User: The target is a phosphotyrosine protein phosphatase I domain-containing protein from Xanthobacteraceae.

Target sequence: MTLTRTPAPTEGEAAQALAHIPQRPSILFACRDNSGLSLLAEAMVNHAHRQIRAFSAGIHGSGEVDSVLVDCLDREGIPSDGLSSKPLELFGFSGAPRIDLVVSLVGDAAPRIERMTGVARLPVETWTLEDPSAVSDPRRRRQLYRSLLPRLRDGIAALAAARTEPAAFAA

Starting nanobody, numbered sequentially along the chain: QVQLQESGGGLVQPGGSLRLSCAASGSISSIYAMGWYRQPPGKQREWVATIDRDGGVLYADSVKGRFAISRDNAKNTVYLQMNDLKPEDTAVYYCNAMGKFGRSWGQGTQVTVSS

Modelled complex:
Amino acid sequence: MTLTRTPAPTEGEAAQALAHIPQRPSILFACRDNSGLSLLAEAMVNHAHRQIRAFSAGIHGSGEVDSVLVDCLDREGIPSDGLSSKPLELFGFSGAPRIDLVVSLVGDAAPRIERMTGVARLPVETWTLEDPSAVSDPRRRRQLYRSLLPRLRDGIAALAAARTEPAAFAA
Amino acid sequence: QVQLQESGGGLVQPGGSLRLSCAASGSISSIYAMGWYRQPPGKQREWVATIDRDGGVLYADSVKGRFAISRDNAKNTVYLQMNDLKPEDTAVYYCNAMGKFGRSWGQGTQVTVSS
């Protein structure tokens, strides 16, 4: 499996979008059905990166939280309590939390994301990763989650680092 | 924070009905949507239905036409009317509130559909 994060043309947009947020930015990780891949990213961010807030959703509906994901998080010491699979449309509700960046984990879905959330020109960064929801063998899914951890860690660290400019009045 | 209190669970025969309630208190002005999830025996929590502040609703395919979510804004209470209940609807049902600071969960109420 090859995990590729393509820096052009979206790398500059993500950094610019996050650099201008005066308070804790909110990032929405999206995958096919929110059963594993986007939940992993959400859990990793919220566990280790207080400077950003993560949410997750499925672009093509919702599913059941993958028990293999739960086992993976447990091995990593990352809490999984409260994780849930949910459809992207929930972020288009009136009064939904402001989302400053969407990270699509399953390829270019920006037009669908705009339709489903109603937010025109919402910044979308694409990390095309192999989605565990497409892998039926639980042993292969476990190996895939394991291989995804360092790639997600690096991508998340890069997003967190885009917040390197301190506010003018922060102590 | 937001506190959520569920009620209305119980034992019911197949084809029967139950109405679940969830009252929200605390920092409720931050809530934009409330809804229900369920955790069947031996399975993980799955989404059931959500209602926003303006009465917009979404349902999981498995419950469309049988369940109805509604909201009493004066009481900050959300209801789930569950009709034509089936054994596969057996689960702990959790109220959920989505707000600008994240998600809040209730403690759950047991629904058992058995003859």
């Amino acid at each position: 499996m090859t995990l590729t994060r393509t820096p052009a043309p979206t790398e500059g947009e993500a950094a610019q979008a996050l650099a201008h947020i005066p308070q804790r930015p909110s990032i929405l990780f999206a995958c096919r059905d929110n059963s594993g891949l986007s939940l992993l990213a959400e859990a990793m961010v919220n566990h280790a990166h207080r400077q950003i807030r993560a949410f997750s959703a499925g672009i093509h509906g919702s599913g059941e939280v993958d028990s293999v994901l739960v086992d993976c998080l447990d091995r990593e010491g990352i809490p999984s309590d409260g994780l849930s699979s949910k459809p992207l449309e929930l972020f288009g509700f009136s009064g939904a939390p402001r989302i400053d960046l969407v990270v699509s984990l399953v390829g270019d879905a920006a037009p669908r994301i705009e339709r489903m959330t109603g937010v025109a020109r919402l910044p979308v960064e694409t990390w095309t990763l192999e989605d565990p929801s497409a892998v039926s063998d639980p042993r292969r899914r476990r190996q895939l989650y394991r291989s995804l951890l360092p790639r997600l860690r690096d991508g998340i660290a890069a997003l967190a680092a885009a917040r390197t400019e301190p506010a003018a009045f922060a102590a | 924070q937001v506190q959520l209190q569920e009620s209305g669970g119980g034992l019911v025969q197949p084809g029967g009905s139950l109405r679940l309630s969830c009252a929200a208190s605390g920092s409720i002005s931050s809530i934009y949507a409330m809804g229900w999830y369920r955790q069947p025996p031996g399975k993980q929590r799955e989404w059931v239905a959500t209602i926003d502040r303006d009465g917009g609703v979404l349902y999981a395919d498995s419950v469309k036409g049988r369940f109805a979510i509604s909201r009493d804004n004066a009481k900050n209470t959300v209801y789930l009317q569950m009709n034509d209940l089936k054994p596969e609807d057996t689960a702990v049902y959790y109220c959920n509130a989505m707000g600008k600071f994240g998600r809040s969960w209730g403690q759950g109420t047991q629904v058992t559909v058995s003859s």

All structures and effects discussed here come from computation, and none has been measured.

What happens with Tyr32Phe in CDR1, Asp52Ser in CDR2 and Arg103Glu in CDR3?

Reply: The predicted effect is large and positive, and this variant becomes the running best. The starting nanobody has no reliable placement on the target, whereas this one settles against it. Binder Phe32 lies on the target loop at Gly95, Ala96 and Pro97, and binder Ser52 rests against target Phe93. Binder Glu103 hydrogen-bonds to target Ser84, though it sits near the like charge of target Glu42. Shedding a hydroxyl and a charge may suit that largely nonpolar loop, but the three mutations share the credit.

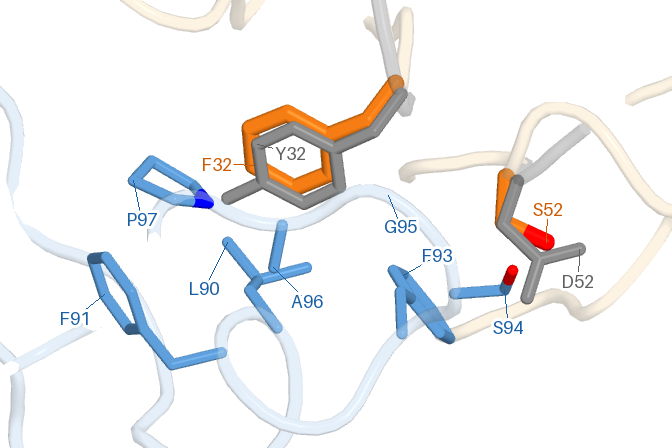
Tyr32Phe and Asp52Ser beside target Leu90, Phe91 and Phe93 to Pro97, with old side chains gray, new ones orange and target residues blue. Here and below, any dashes link polar atoms that lie close in one sampled model; the description keeps to bonds found in a majority of the models.

User: What about Phe32His, Ser52Arg, Arg53Ile and Lys100Pro?

Reply: These have a negative predicted effect, so the running best stands. Of Phe32's partners, the more polar His32 keeps only target Gly95. Binder Arg52 still meets target Phe93, position 53 has no lasting contact either way, and Pro100 only grazes the target. The nanobody shifts, gaining a salt bridge from its Lys43 to target Glu64 but losing the Ser84 hydrogen bond and the packing of binder Leu58 on target Phe93 and binder Met98 on target Leu90. Those losses probably outweigh the gains.

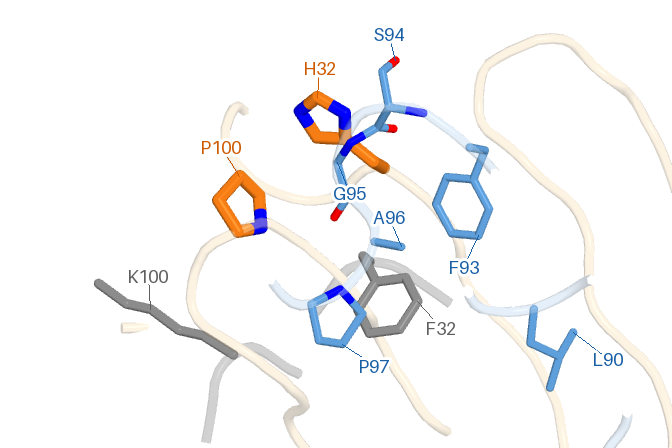
Phe32His and Lys100Pro with target Leu90 and Phe93 to Pro97.

User: How does a variant with Ser52Asp, Lys100Pro and Glu103Gln fare?

Reply: The predicted effect is strongly negative, and it is set aside. Binder Asp52 stays on target Phe93 and adds a hydrogen bond to the Ser94 backbone. The backbone of binder Pro100 bonds to target Arg53, while binder Gln103 keeps target Ser84 and adds the Gly82 backbone. Against these gains, binder Met98 leaves target Leu90. The contacts hardly explain so large a drop, although putting a charge back beside a phenyl ring may be costly.

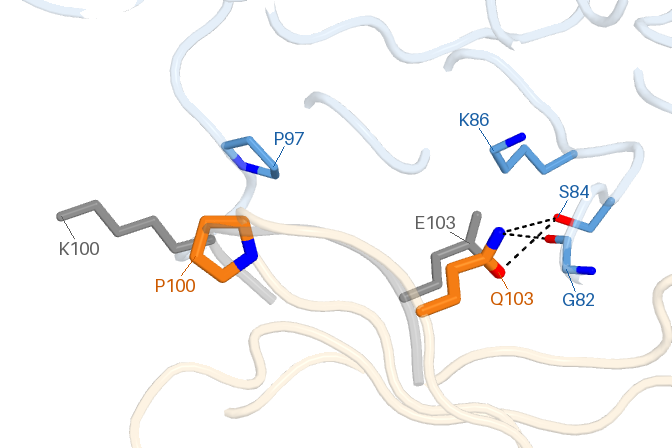
Glu103Gln and Lys100Pro with target Gly82, Ser84, Lys86 and Pro97.

User: And Leu58Ile in CDR2, with Phe101Leu and Glu103Phe in CDR3?

Reply: The prediction is a large negative effect, leaving the running best unchanged. Binder Leu58 spans target Glu89, Leu90 and Phe93, while isoleucine, which branches closer to the backbone, misses Glu89. Binder Leu101 loses the backbone hydrogen bond that Phe101 makes to target Arg53. Binder Phe103 lies against target Lys86 but has no polar group to bond with Ser84. Any of these losses could contribute.

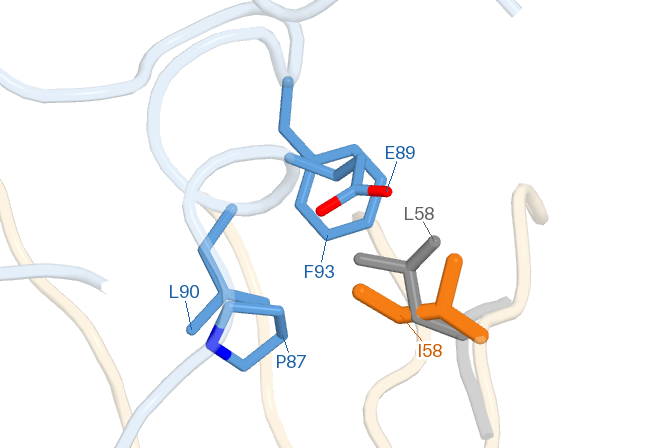
Leu58Ile with target Pro87, Glu89, Leu90 and Phe93.

User: What do Ser52Thr and Gly56Tyr, both in CDR2, do?

Reply: Their predicted effect is negative, and neither is kept. Thr52 retains the contact with target Phe93, and Tyr56 packs on that ring where glycine only brushed it. Some contacts form elsewhere, but binder Leu58 comes off target Phe93 and binder Met98 off target Leu90. The two enlarged side chains may compete with Leu58 for the same surface.

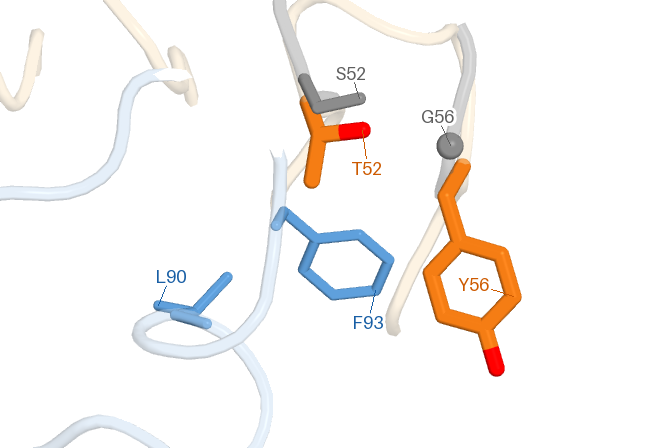
Ser52Thr and Gly56Tyr with target Leu90 and Phe93.

User: Suppose the mutations are Asp54Tyr in CDR2 and Phe101Asn.

Reply: The predicted effect comes out negative, so the running best holds. Binder Tyr54 packs against target Ser94, which the aspartate scarcely reaches. Binder Asn101, however, gives up the backbone hydrogen bond to target Arg53. Since that bond uses the main chain, the phenylalanine may help indirectly by holding CDR3 in position.

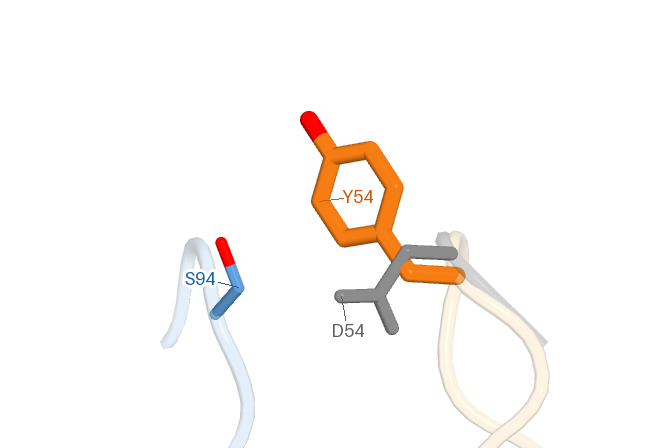
Asp54Tyr with target Ser94.

User: What comes of Phe32Leu with Gly56Pro?

Reply: A large negative effect is predicted, and both are dropped. Binder Leu32 touches the same target Gly95, Ala96 and Pro97 as the phenylalanine, while Pro56 loses glycine's faint contact with target Phe93. Binder Met98 moves from target Leu90 to Pro97, and binder Glu103 loses its bond to target Ser84. A flat ring may fit the loop better than leucine does, or proline may distort CDR2; this pair cannot separate the two.

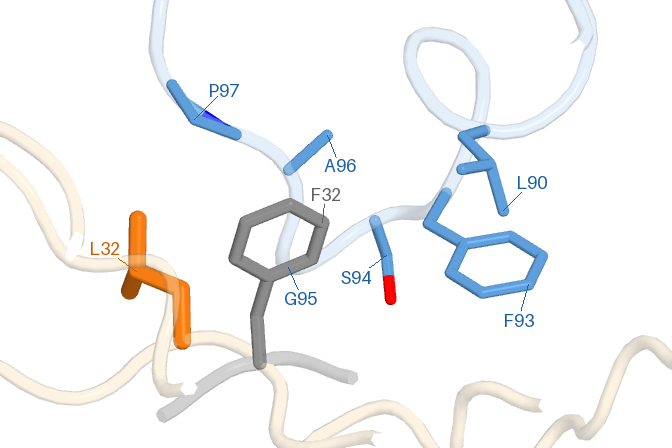
Phe32Leu with target Leu90 and Phe93 to Pro97.

User: How about Gly56Pro, Leu58Tyr, Phe101Trp and Gly102Asn?

Reply: The predicted effect is sharply negative, and the variant is discarded. It has no dependable placement, so there are no new contacts to read. It enlarges binder Leu58, which sits on target Glu89, Leu90 and Phe93, and binder Phe101, which bonds to target Arg53. It also replaces two flexible glycines that have little contact. Crowding and backbone strain are both plausible.

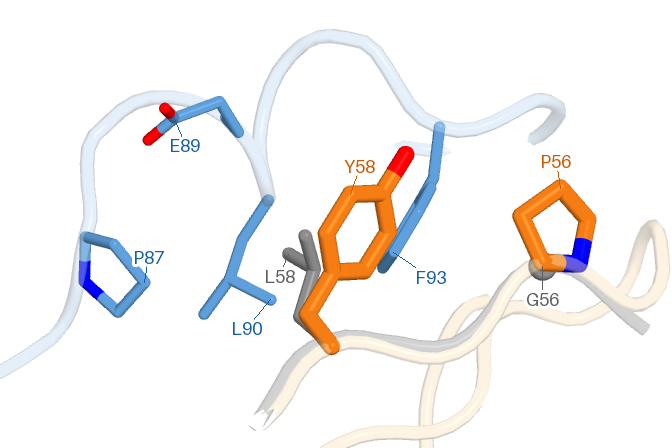
Leu58Tyr and Gly56Pro, overlaid on the earlier design's pose, with target Pro87, Glu89, Leu90 and Phe93.

User: What is the effect of Ala33Glu in CDR1, along with Ser52Tyr, Lys100Asn and Phe101Gly?

Reply: It is predicted to be large and negative, so nothing carries forward. The model cannot place this nanobody with confidence. In the running best, binder Ala33 and Ser52 are small residues next to target Phe93, where a charge and a bulky ring may not fit. Binder Lys100 has only glancing contacts to lose, but glycine at 101 could loosen the backbone that bonds to target Arg53.

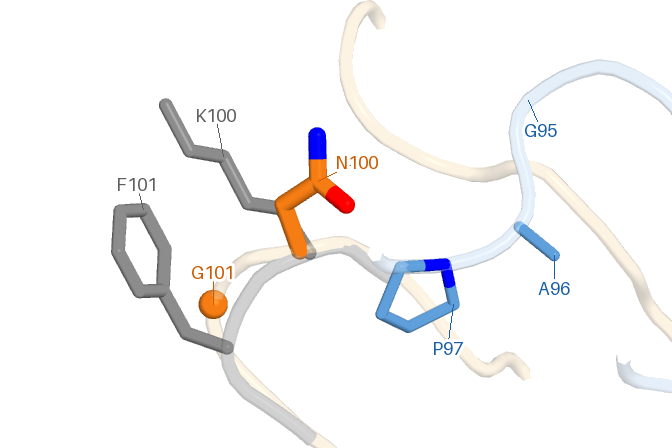
Lys100Asn and Phe101Gly, overlaid on the earlier design's pose, with target Gly95, Ala96 and Pro97.

User: And Phe32Gln, with Thr50Lys and Arg53Lys in CDR2?

Reply: Here the predicted effect is heavily negative, and the running best stays. No trustworthy pose emerges. Glutamine replaces the binder ring that covers target Gly95 to Pro97, and lysine puts a charge where binder Thr50 meets target Leu90. Both seem poor matches for nonpolar partners. Binder Arg53 has no stable contact at this stage, so its part is unclear.

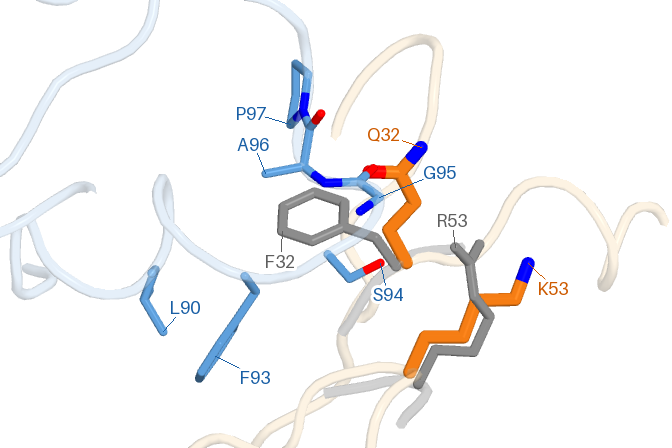
Phe32Gln and Arg53Lys, overlaid on the earlier design's pose, with target Leu90 and Phe93 to Pro97.

User: What about Ile28Thr in CDR1, Asp54Glu in CDR2, and Met98Phe and Lys100Pro in CDR3?

Reply: The predicted effect is positive, making this the new running best. Binder Glu54, one carbon longer than aspartate, reaches target Ser94 for a hydrogen bond. Binder Phe98 keeps methionine's partners, target Lys86 and Leu90, and offers them a broader, stiffer surface. Binder Phe32 now reaches target Leu90 as well, while binder Thr50 loosens from it. Position 28 stays off the interface, and Pro100 makes only light contact. Since that proline also appears in two rejected variants, positions 54 and 98 are likelier sources of the gain, though neither is isolated.

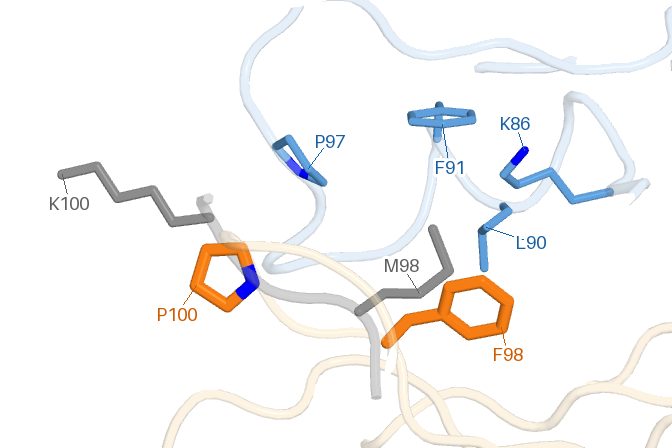
Met98Phe and Lys100Pro with target Lys86, Leu90, Phe91 and Pro97.

User: How do Phe32Tyr and Leu58Val fare on that background?

Reply: They have a large negative predicted effect and are not retained. Binder Tyr32 still covers target Gly95 to Pro97 but loses Leu90 and Phe93, perhaps because its hydroxyl is unwelcome among nonpolar side chains. The shorter Val58 keeps target Phe93 but no longer reaches Glu89. The binder's framework Gln44 also loses its packing on target Val65.

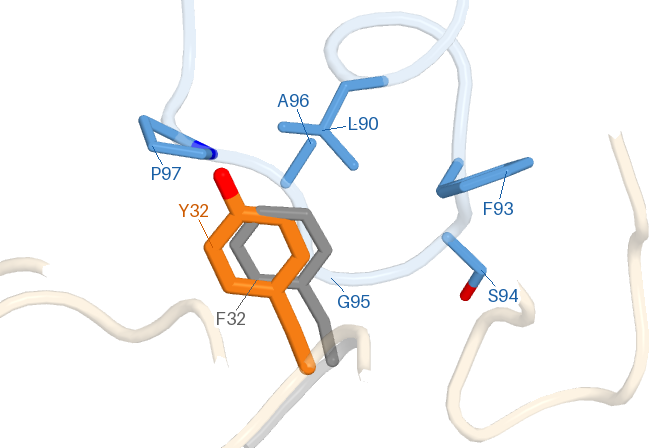
Phe32Tyr with target Leu90 and Phe93 to Pro97.

User: What happens with Phe32Val, Thr50Ile, Leu58Asn and Phe101Leu?

Reply: The effect is predicted to be strongly negative, so the running best remains. The small Val32 holds only target Phe93 and Gly95, and the polar Asn58 makes no lasting contact. Binder Ile50 gains packing on target Leu90, while Leu101, like Phe101 in the running best, only skims the target. Despite a few new contacts, binder Trp47 leaves target Pro87, and binder Gln44 and Glu54 lose their hydrogen bonds. Reduced nonpolar coverage at 32 and 58 is a likely cause.

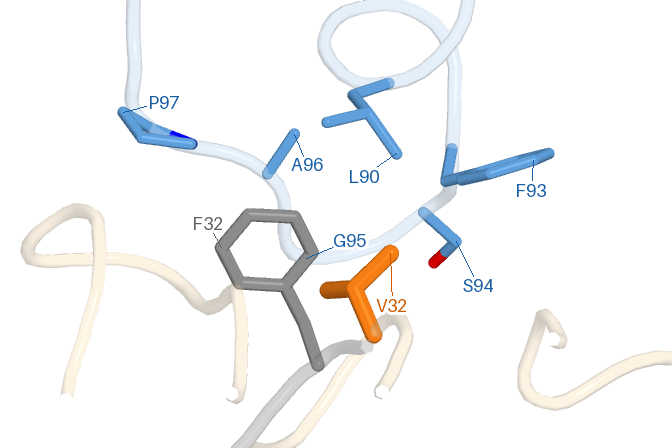
Phe32Val with target Leu90 and Phe93 to Pro97.

User: And Leu58Ile paired with Phe98Thr?

Reply: This pair's predicted effect is large and negative, and it is left behind. The nanobody no longer finds a reliable position. Threonine is probably too short and polar to replace the ring on target Lys86 and Leu90, and isoleucine reshapes the side chain lying on target Glu89 and Phe93. Altering both may undermine the hold around that target helix.

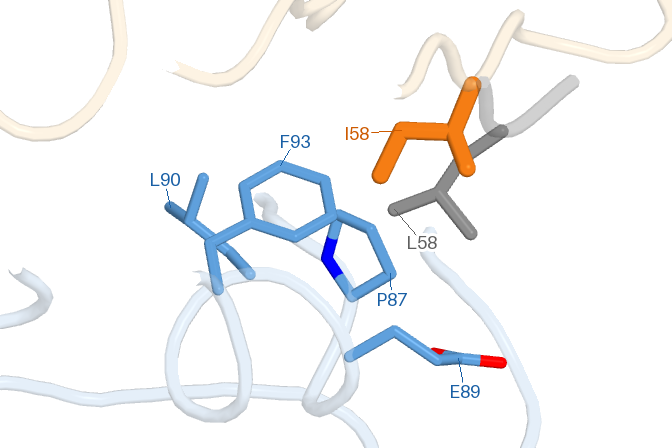
Leu58Ile with target Pro87, Glu89, Leu90 and Phe93.

User: What do Gly56Lys in CDR2 and Gly99Leu in CDR3 do?

Reply: Together they give a positive predicted effect and become the running best. Binder Lys56 packs on target Phe93, which glycine hardly touches. Unlike the tyrosine tried there, its flexible chain may lie along the ring without displacing binder Leu58, which now also reaches target Pro87. Leu99 makes no steady contact but may shape CDR3, as binder Pro100 now packs on target Pro97. Binder Phe32 gives up target Phe93. Neither mutation can be credited alone.

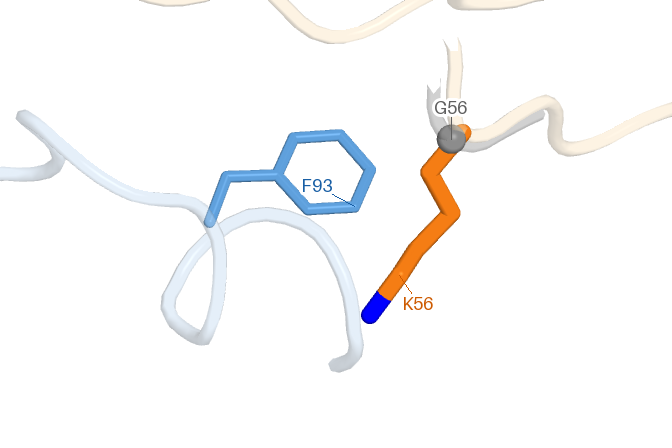
Gly56Lys with target Phe93.

User: Which design is best overall?

Reply: The variant that adds Gly56Lys and Gly99Leu, which also carries Ile28Thr, Tyr32Phe, Asp52Ser, Asp54Glu, Met98Phe, Lys100Pro and Arg103Glu. Its predicted improvement over the start is large, and its interface is modelled with confidence.

Final sequence: QVQLQESGGGLVQPGGSLRLSCAASGSTSSIFAMGWYRQPPGKQREWVATISREGKVLYADSVKGRFAISRDNAKNTVYLQMNDLKPEDTAVYYCNAFLPFGESWGQGTQVTVSS

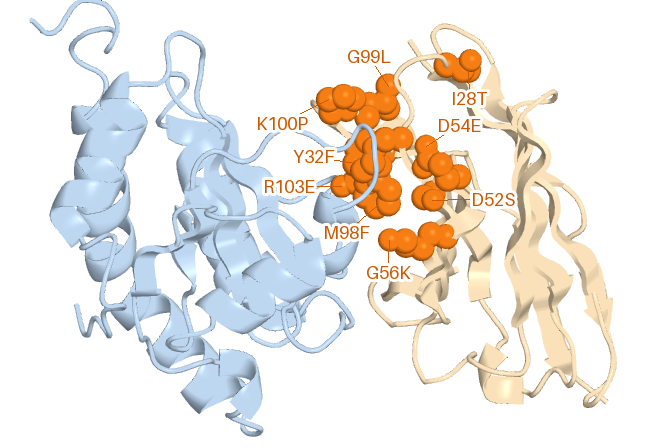
The whole final complex, with the target pale blue, the binder pale orange and side chains that differ from the start as orange spheres.

User: What does this target want from a binder?

Reply: The predictions favor nonpolar coverage of the target stretch from Lys86 to Pro97. Binder Phe32 covers Leu90 and Gly95 to Pro97, Phe98 covers Lys86 and Leu90, and Leu58 covers Pro87, Glu89 and Phe93. Around target Phe93, they favor small residues at binder 33 and 52 and a flexible lysine at 56.

Polar contacts border this patch. Binder Glu103 bonds to target Ser84, the binder Phe101 backbone to target Arg53, and binder Arg53 to the target Ser94 backbone. The framework contributes too, with Tyr37 and Trp105 on target Ser84, Trp47 on target Pro87, and Lys43 forming a salt bridge with target Glu64.

The predictions disfavor smaller or more polar residues at binder 32, threonine at 98, proline at 56, and every replacement tried for Ser52, Leu58, Phe101 or Glu103. All of these come in combinations, so the advice is firmest where the pattern repeats, as at 32, 58 and 101. Extra hydrogen bonds or packing are no guarantee of a better prediction when existing nonpolar contacts are lost.